# Replacements at the interface of a minibinder for an MmcQ/YjbR protein

The target was an MmcQ/YjbR family DNA-binding protein from Stomatobaculum longum, or possibly one domain of it. The binding site consisted largely of loops, with contributions from strands and a helix, and it mixed aromatic side chains with charged ones.

Target sequence: MTRQELFVLAQQKYGTAPEYPWQDDNAVLRRKDNEKWYAVVLKVAASKLGLTETGEIELLNVKCDPVLLASLRTQAGYFPAYHMNKEKWLSVCLGAPALDAAIADLLALSYELTGPKKRG

Starting binder, 70 residues: QQHQQQEAQEEIKEFDKFSKKVEQLFKENPELKRELLEALRPNRGQILIIGGKTLQVFMADEDDFFLIIN

Backbone model:
């Protein structure tokens, strides 16, 4: 899933476009109804993720339930959420087609978890 | 390879340290937390100086924030 494919998916499913609050390529996707962040796209040096490859890696930060998050963050392509609460948010690597289905599911979960609360 | 592992652990440790300081600051200063939450709508960060470090804080939700430590 590339960043461009992710943004197309978000526009198609949720009607949202990326925002750039840092005036660089790092991007935020927010719900239109409550303005809450449901995704962050970051460029991070591979070395800062514990990787041996050179250059930058694109990460998607998404909100995730604690059980799924704990399971996923031990798997290849997943990391503790960069710059965010690592017990509530998860980083997943963009640019790997093998993760397309997982990324689509995680984006949908994050959108749901950031939705309006109906009880109390 | 050891350097990359150290860098990865540094972000985790630094985030944990300063996120706790931010949370404590919000408990002690609810007006400050409210001010930062008003910046959520225009998607704008706020600058805090804590422990000699400059922090950019972006509220993602009432209880979630994105933290850049300089």
């Amino acid at each position: 899933m590339t960043r461009q494919e992710l943004f197309v998916l978000a526009q198609q499913k949720y009607g949202t476009a990326p925002e750039y609050p840092w005036q660089d390529d790092n991007a935020v996707l927010r719900r239109k109804d409550n303005e809450k962040w449901y995704a962050v796209v970051l460029k991070v040096a591979a070395s800062k993720l514990g990787l041996t490859e050179t250059g930058e890696i694109e990460l998607l930060n998404v909100k995730c339930d604690p059980v799924l998050l704990a399971s996923l963050r031990t798997q290849a392509g997943y990391f503790p959420a960069y710059h965010m609460n690592k017990e509530k948010w998860l980083s997943v690597c963009l640019g790997a087609p093998a993760l397309d289905a997982a990324i689509a599911d995680l984006l949908a979960l994050s959108y749901e978890l950031t939705g309006p609360k109906k009880r109390g | 390879q050891q350097h990359q592992q150290q860098e990865a652990q540094e972000e985790i440790k630094e985030f944990d340290k300063f996120s706790k300081k931010v949370e404590q600051l919000f408990k002690e200063n609810p007006e400050l937390k409210r001010e930062l939450l008003e910046a959520l709508r225009p998607n704008r960060g706020q600058i805090l100086i804590i422990g000699g470090k400059t922090l950019q804080v972006f509220m993602a939700d009432e209880d979630d924030f994105f933290l850049i430590i300089n």

The binder's first helix lay along target residues 47–52 and 80–86. Its second helix and the following loop met the target's Glu19, Arg30, Glu35 and Trp37, while its second and third strands lay against the target's Trp22, Trp37, His83 and Met84.

All structures and binding effects described here were computed, not measured.

## Design 1: R41K and A60V

The R41K/A60V variant was predicted to bind better than the starting design and became the current lead. Binder Lys41 kept arginine's contact with target Glu35 and its backbone hydrogen bond to Arg30. In a binder loop, Val60 retained alanine's backbone pairing and contact with target Trp37 while also reaching Met84. That added hydrophobic contact may explain the gain, although neither replacement was tested alone.

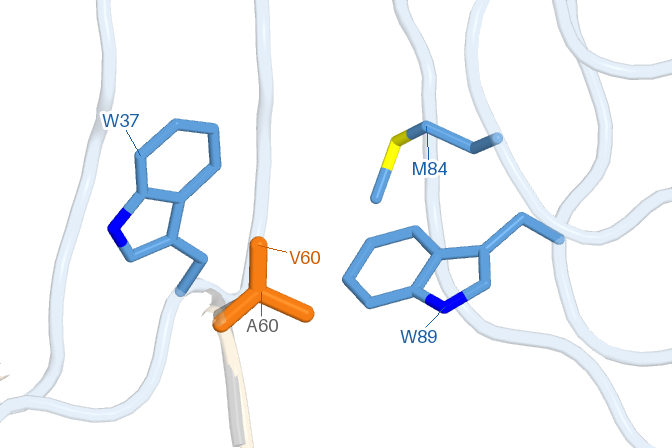
A60V beside target Trp37, Met84 and Trp89, with the old side chain in gray, the new one in orange and target residues in blue. Throughout, dashed lines are the polar contacts of just the one model drawn; the discussion ignores those that don't recur across predictions.

## Design 2: Q5H, V60G and E62D

With Q5H, V60G and E62D, predicted binding deteriorated sharply versus the current lead. Binder Gln5 had hydrogen-bonded to the backbone of target Gly50, Val60 had rested against Trp37 and Met84, and Glu62 had paired with Lys36. Glycine removes a hydrophobic side chain and loosens a loop, but the new complex could not be modelled reliably, so the cause remained uncertain.

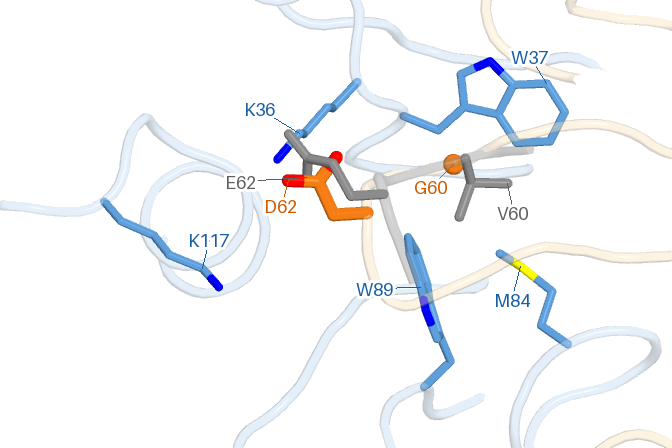
V60G and E62D, shown with target Lys36, Trp37, Met84 and Trp89.

## Design 3: E11D, F15D and K41E

This design examined E11D, F15D and K41E, which greatly diminished predicted binding. In the binder's first helix, Asp11 traded glutamate's contacts with target Tyr82, His83 and Lys86 for a salt bridge to Lys48. Asp15 took over the bonds to His83 and Lys86, but gave up phenylalanine's packing along target residues 83–86. Binder Glu41 lost contact with target Arg30 and Glu35. The new polar bonds apparently could not cover these losses.

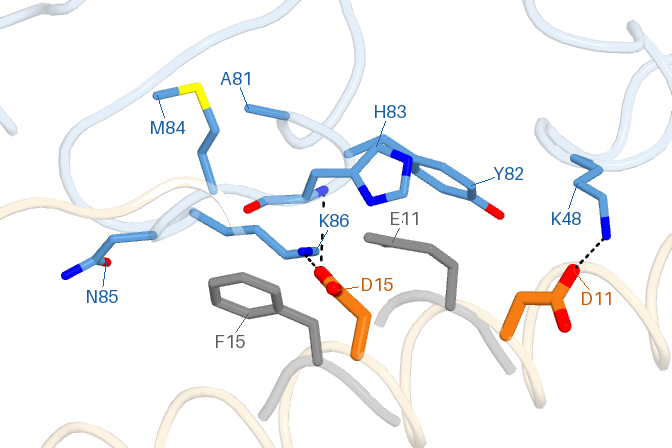
F15D and E11D, shown with target Lys48, Tyr82, His83, Met84 and Lys86.

## Design 4: Q1H and N43E

Under Q1H and N43E, the modelled interface became weaker. Binder His1 only grazed target Thr52, as glutamine had. Binder Asn43, in the loop after the second helix, had hydrogen-bonded to target Glu19 and Trp37. Glutamate lost those bonds and put a negative charge near Glu19, a likely source of repulsion. The backbone bonds from binder residues 40 and 41 to target Arg30 also disappeared.

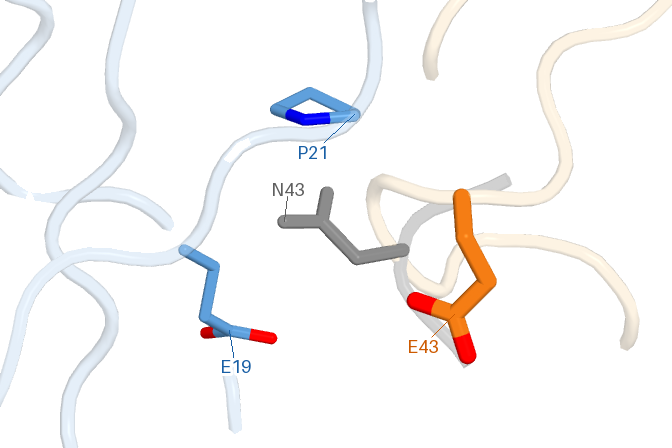
N43E near target Glu19 and Pro21, with the old binder laid onto the new pose.

## Design 5: Q2H, L40H and I47T

Against the current lead, Q2H, L40H and I47T won on predicted binding, and all three were carried forward. Binder positions 2 and 47 made no lasting target contact before or after. In the second helix, His40 kept leucine's backbone bond to target Arg30 and added a hydrogen bond to the backbone of Glu35. A polar side chain plausibly suited this spot, though the gain belonged to the set as a whole.

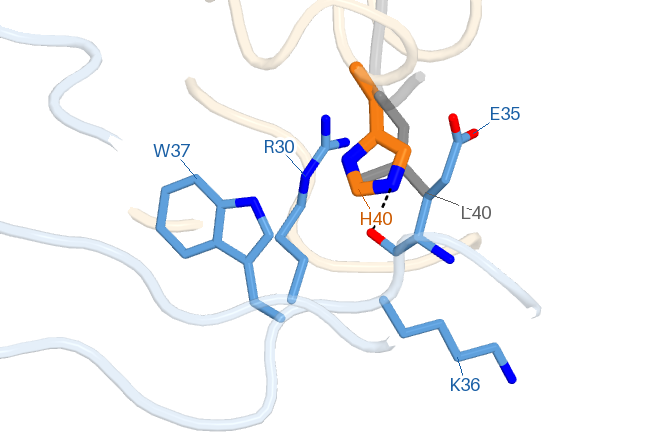
L40H beside target Arg30, Glu35, Lys36 and Trp37.

## Design 6: F15Y and N43S

When F15Y and N43S were introduced, the predicted complex was much weaker. Binder Tyr15 preserved the ring's contacts, reached target Lys86 and hydrogen-bonded to the Asn85 backbone. Binder Ser43 bonded to target Glu19 and Arg30, but lacked asparagine's bond to Trp37 and its close fit among all three. The contacts made the smaller serine the likelier cause.

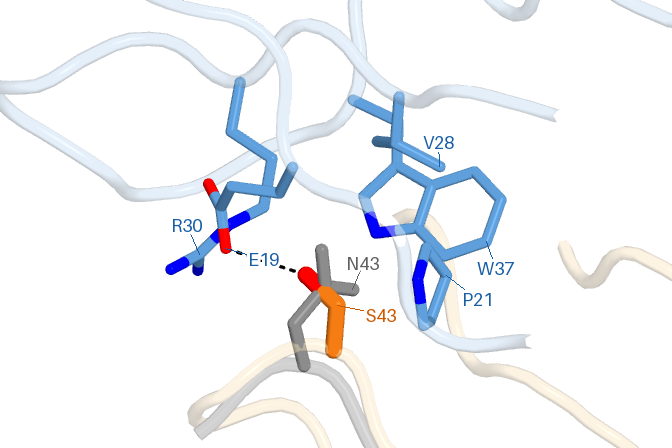
N43S among target Glu19, Pro21, Arg30 and Trp37.

## Design 7: F15D, V60M and F66Y

The F15D/V60M/F66Y variant was predicted to bind worse and was dropped. Binder Asp15 again exchanged aromatic packing for bonds to target His83 and Lys86, while binder Glu11 lost its own bonds to them. Binder Met60 extended to target Trp89, and Tyr66, on the third strand, touched target Val40 instead of Leu42. The disrupted helix contacts may have outweighed methionine's extra reach.

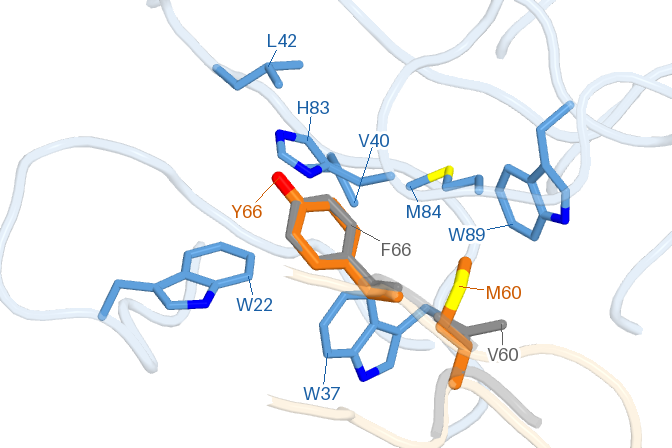
F66Y and V60M, shown with target Trp22, Trp37, Val40, Leu42, Met84 and Trp89.

## Design 8: Q5S, E7D and F15Y

With Q5S, E7D and F15Y, predicted binding held roughly steady, and the current lead stayed. Binder Ser5 lost a marginal contact with target Gly50, and Asp7 gave up glutamate's hydrogen bond to Ser47, merely brushing Lys48. Binder Tyr15 again bonded to the backbone of target Asn85. Either these changes mattered little or they offset one another.

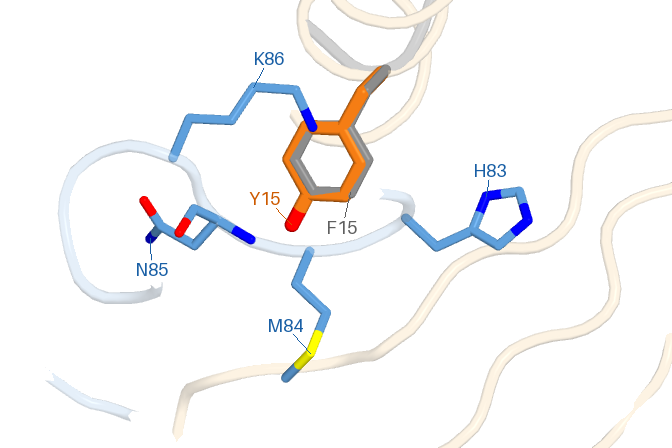
F15Y against target His83, Met84, Asn85 and Lys86.

## Design 9: Q5S and N43S

Here Q5S was paired with N43S, and predicted binding was greatly diminished. Binder Ser5 again made no lasting contact. Ser43 bonded to target Glu19 and Arg30 but lost Trp37, and binder Phe58 lost contact with target Pro21. Since Q5S had been tolerated in design 8, the evidence pointed to position 43.

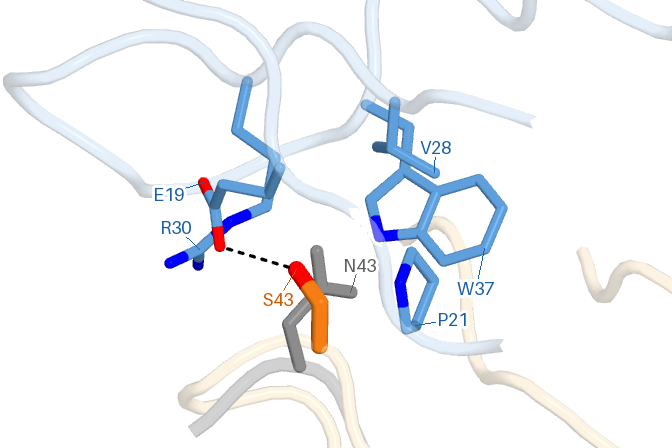
N43S, shown with target Glu19, Pro21, Val28, Arg30 and Trp37.

## Design 10: I12V, D64A and F66Q

Under I12V, D64A and F66Q, the modelled interface became far weaker. Binder Val12 fell short of target Pro80 and Lys86, which isoleucine had reached. Binder Ala64 touched target Asn85 but could not reproduce aspartate's salt bridge to Lys88 or hydrogen bond to Trp89. Binder Gln66 lost target Trp37 and Leu42, and its polar amide probably suited this hydrophobic patch poorly. Any of the three could have contributed.

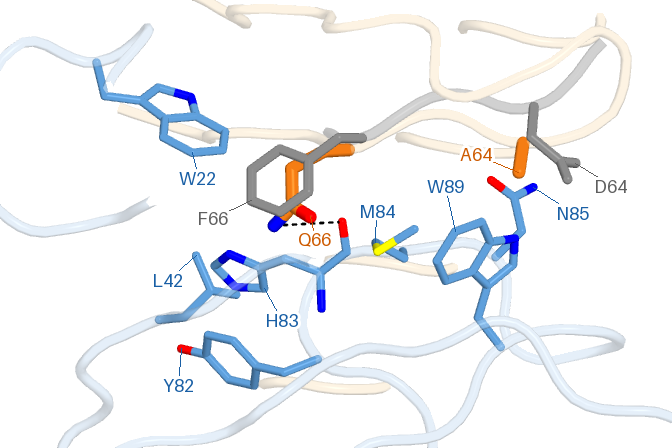
F66Q and D64A, shown with target Trp22, Leu42, His83, Met84, Asn85 and Trp89.

## Design 11: Q1H, N43R and I68N

Against the current lead, Q1H, N43R and I68N lost heavily on predicted binding. Binder His1 kept the contact with target Thr52. Binder Arg43 held no target contact, although its charge might have suited Glu19, perhaps because it was too long for asparagine's niche. On the binder's third strand, Asn68 exchanged isoleucine's packing against target Trp22 and His83 for a hydrogen bond to His83.

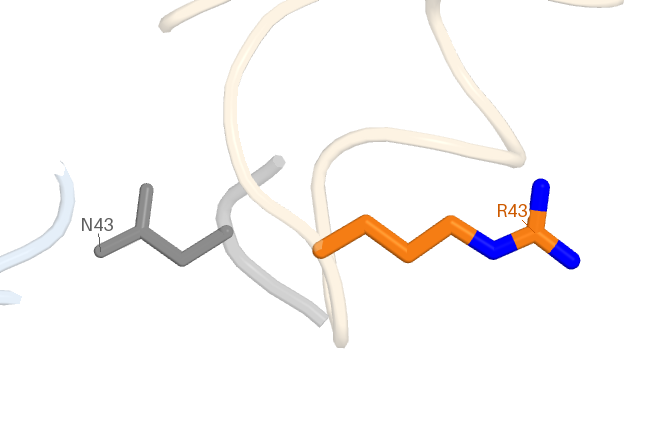
N43R with the old binder laid onto the new pose and no target residue close enough to be drawn.

## Design 12: E7Q, F15L and N43Q

When E7Q, F15L and N43Q were introduced, the predicted complex was much weaker. Binder Gln7 lost target Ser47, and Leu15 lay against Tyr82 and His83 instead of spanning His83 to Asn85. Binder Gln43 carried the same amide as asparagine, yet only skimmed target Pro21 and Trp37. This suggested that length mattered alongside chemistry at position 43.

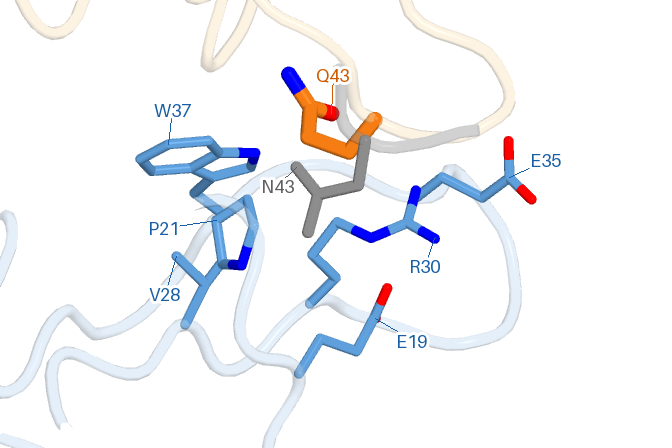
N43Q near target Glu19, Pro21, Arg30 and Trp37.

## Design 13: E11D, D61E and F66L

The E11D/D61E/F66L variant was predicted to bind far worse and was discarded. Binder Glu61 preserved aspartate's contacts with target Lys36 and Lys63. Binder Asp11 hydrogen-bonded to target His83 but lost Tyr82 and Lys86, while Leu66 no longer reached target Leu42 or His83. Keeping charge or hydrophobicity was apparently insufficient when side chains shrank.

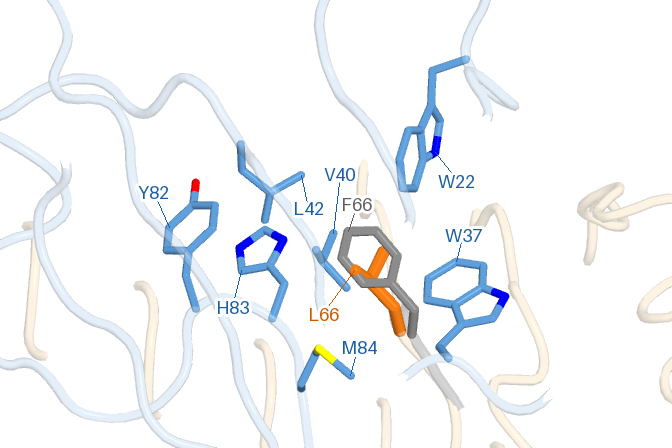
F66L among target Trp22, Trp37, Leu42, His83 and Met84.

## Design 14: E7D and F15Y

With E7D and F15Y, predicted binding stayed about level, leaving the current lead in place. Binder Asp7 moved from target Ser47 to Lys48, while Tyr15 kept the ring's contacts and added Lys86 and the Asn85 backbone bond. The resemblance to design 8, which also carried Q5S, suggested that binder position 5 contributed little.

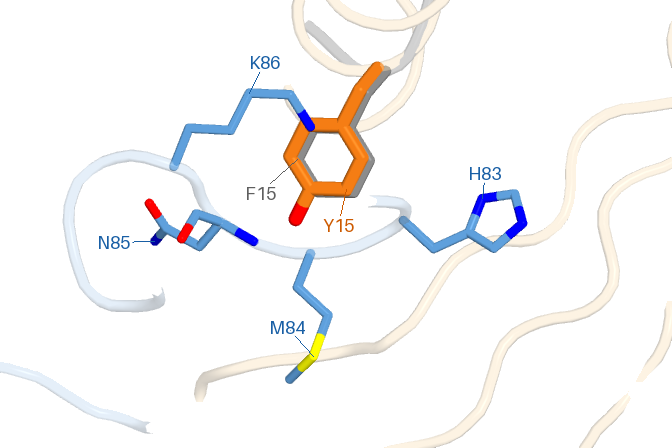
F15Y beside target His83, Met84, Asn85 and Lys86.

## Design 15: E11Y, I12W and H40N

This design tested E11Y, I12W and H40N, which sharply reduced predicted binding. Binder Tyr11 retained contact with target Tyr82 and His83 but could not form the salt bridge to Lys86. Binder Trp12 kept target Pro80, exchanging Lys86 for Ala81 and Tyr82. Binder Asn40 lacked histidine's bond to the backbone of target Glu35. Added aromatic bulk seemed a poor substitute for these polar bonds.

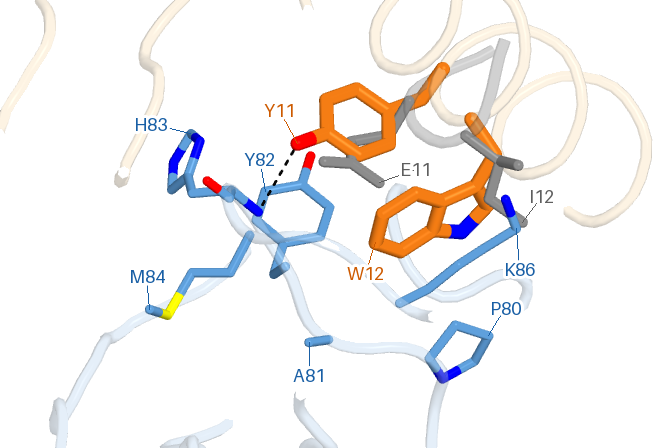
E11Y and I12W, shown with target Pro80, Ala81, Tyr82, His83 and Lys86.

## Design 16: N43S and F58Y

Under N43S and F58Y, the modelled interface became far weaker. Binder Ser43 kept only the bond to target Glu19. On the binder's second strand, Tyr58 stayed against target Trp22 and Trp37 and added a hydrogen bond to Trp22, but lost Pro21. Serine at 43 had accompanied similar losses before, so the tyrosine's own effect was unclear.

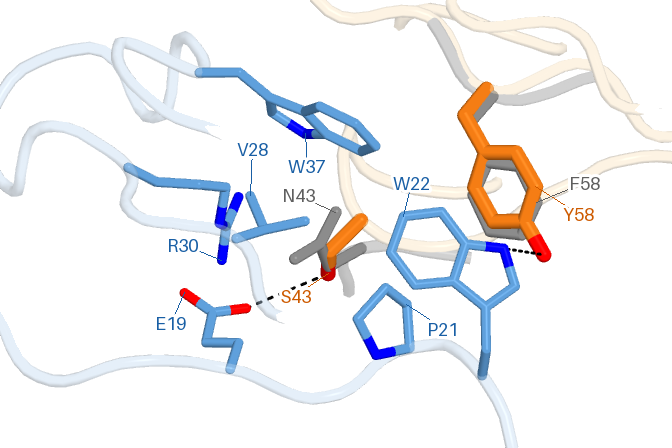
N43S and F58Y, shown with target Glu19, Pro21, Trp22, Arg30 and Trp37.

## Design 17: F26L, N43G and V60A

Against the current lead, F26L, N43G and V60A lost on predicted binding. Binder position 26 stayed out of contact. Binder Gly43 gave up asparagine's hydrogen bonds and just grazed target Pro21, while Ala60 kept Trp37 but lost Met84. The contacts did not explain why this loss was milder than those involving Ser43.

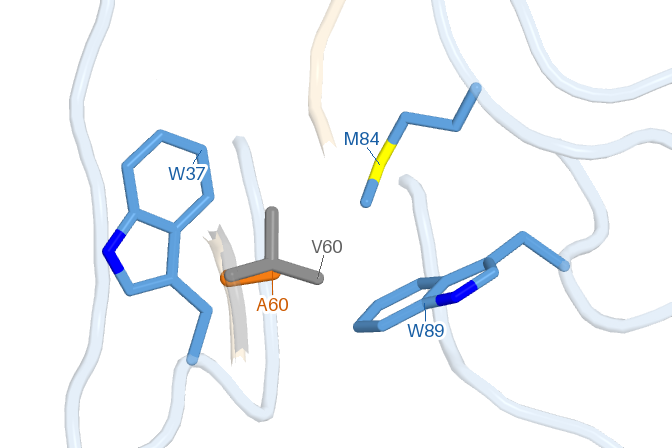
V60A near target Trp37, Met84 and Trp89.

## The final design

Design 5 was the best overall, carrying Q2H, L40H, R41K, I47T and A60V. It was predicted to bind better than the starting design, and its interface was modelled with confidence.

Final sequence: QHHQQQEAQEEIKEFDKFSKKVEQLFKENPELKRELLEAHKPNRGQTLIIGGKTLQVFMVDEDDFFLIIN

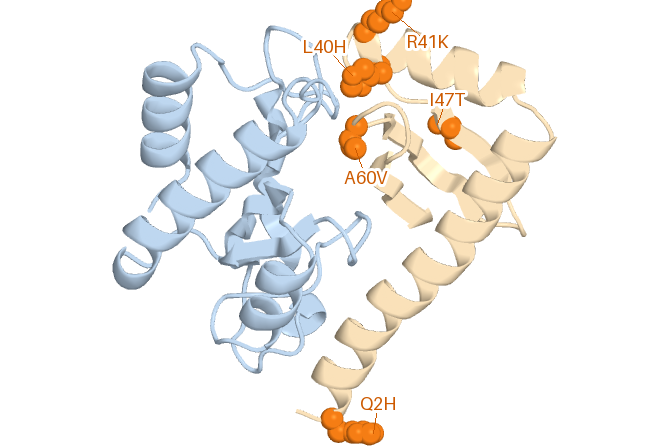
The whole final complex, with the target in pale blue, the binder in pale orange and side chains that differ from the start as orange spheres.

## What this target wants from a binder

The predictions favored asparagine at binder position 43, bonded to target Glu19 and Trp37. Every design with serine, glycine, glutamine, glutamate or arginine there fared worse. Nearby, they favored His40 bonding to the backbone of target Glu35, alongside Lys41.

For the patch around target Trp22, Trp37, His83 and Met84, the favored binder residues were hydrophobic: Phe58, Val60, Phe66 and Ile68. Backbone pairing of binder residue 60 with Trp37, and of Leu67 with His83, secured this region, while binder Asp61 and Asp64 paired with target Lys63 and Lys88.

On the binder's first helix, the predictions favored Glu11 reaching target His83 and Lys86, Ile12 against Pro80, and phenylalanine or tyrosine at 15. Positions 5 and 7 appeared more forgiving.

The predictions argued against shortening binder Glu11, removing the rings at 15 or 66, or placing negative charge beside target Glu19. Because replacements always came in groups, these preferences remain inferences, best supported at position 43.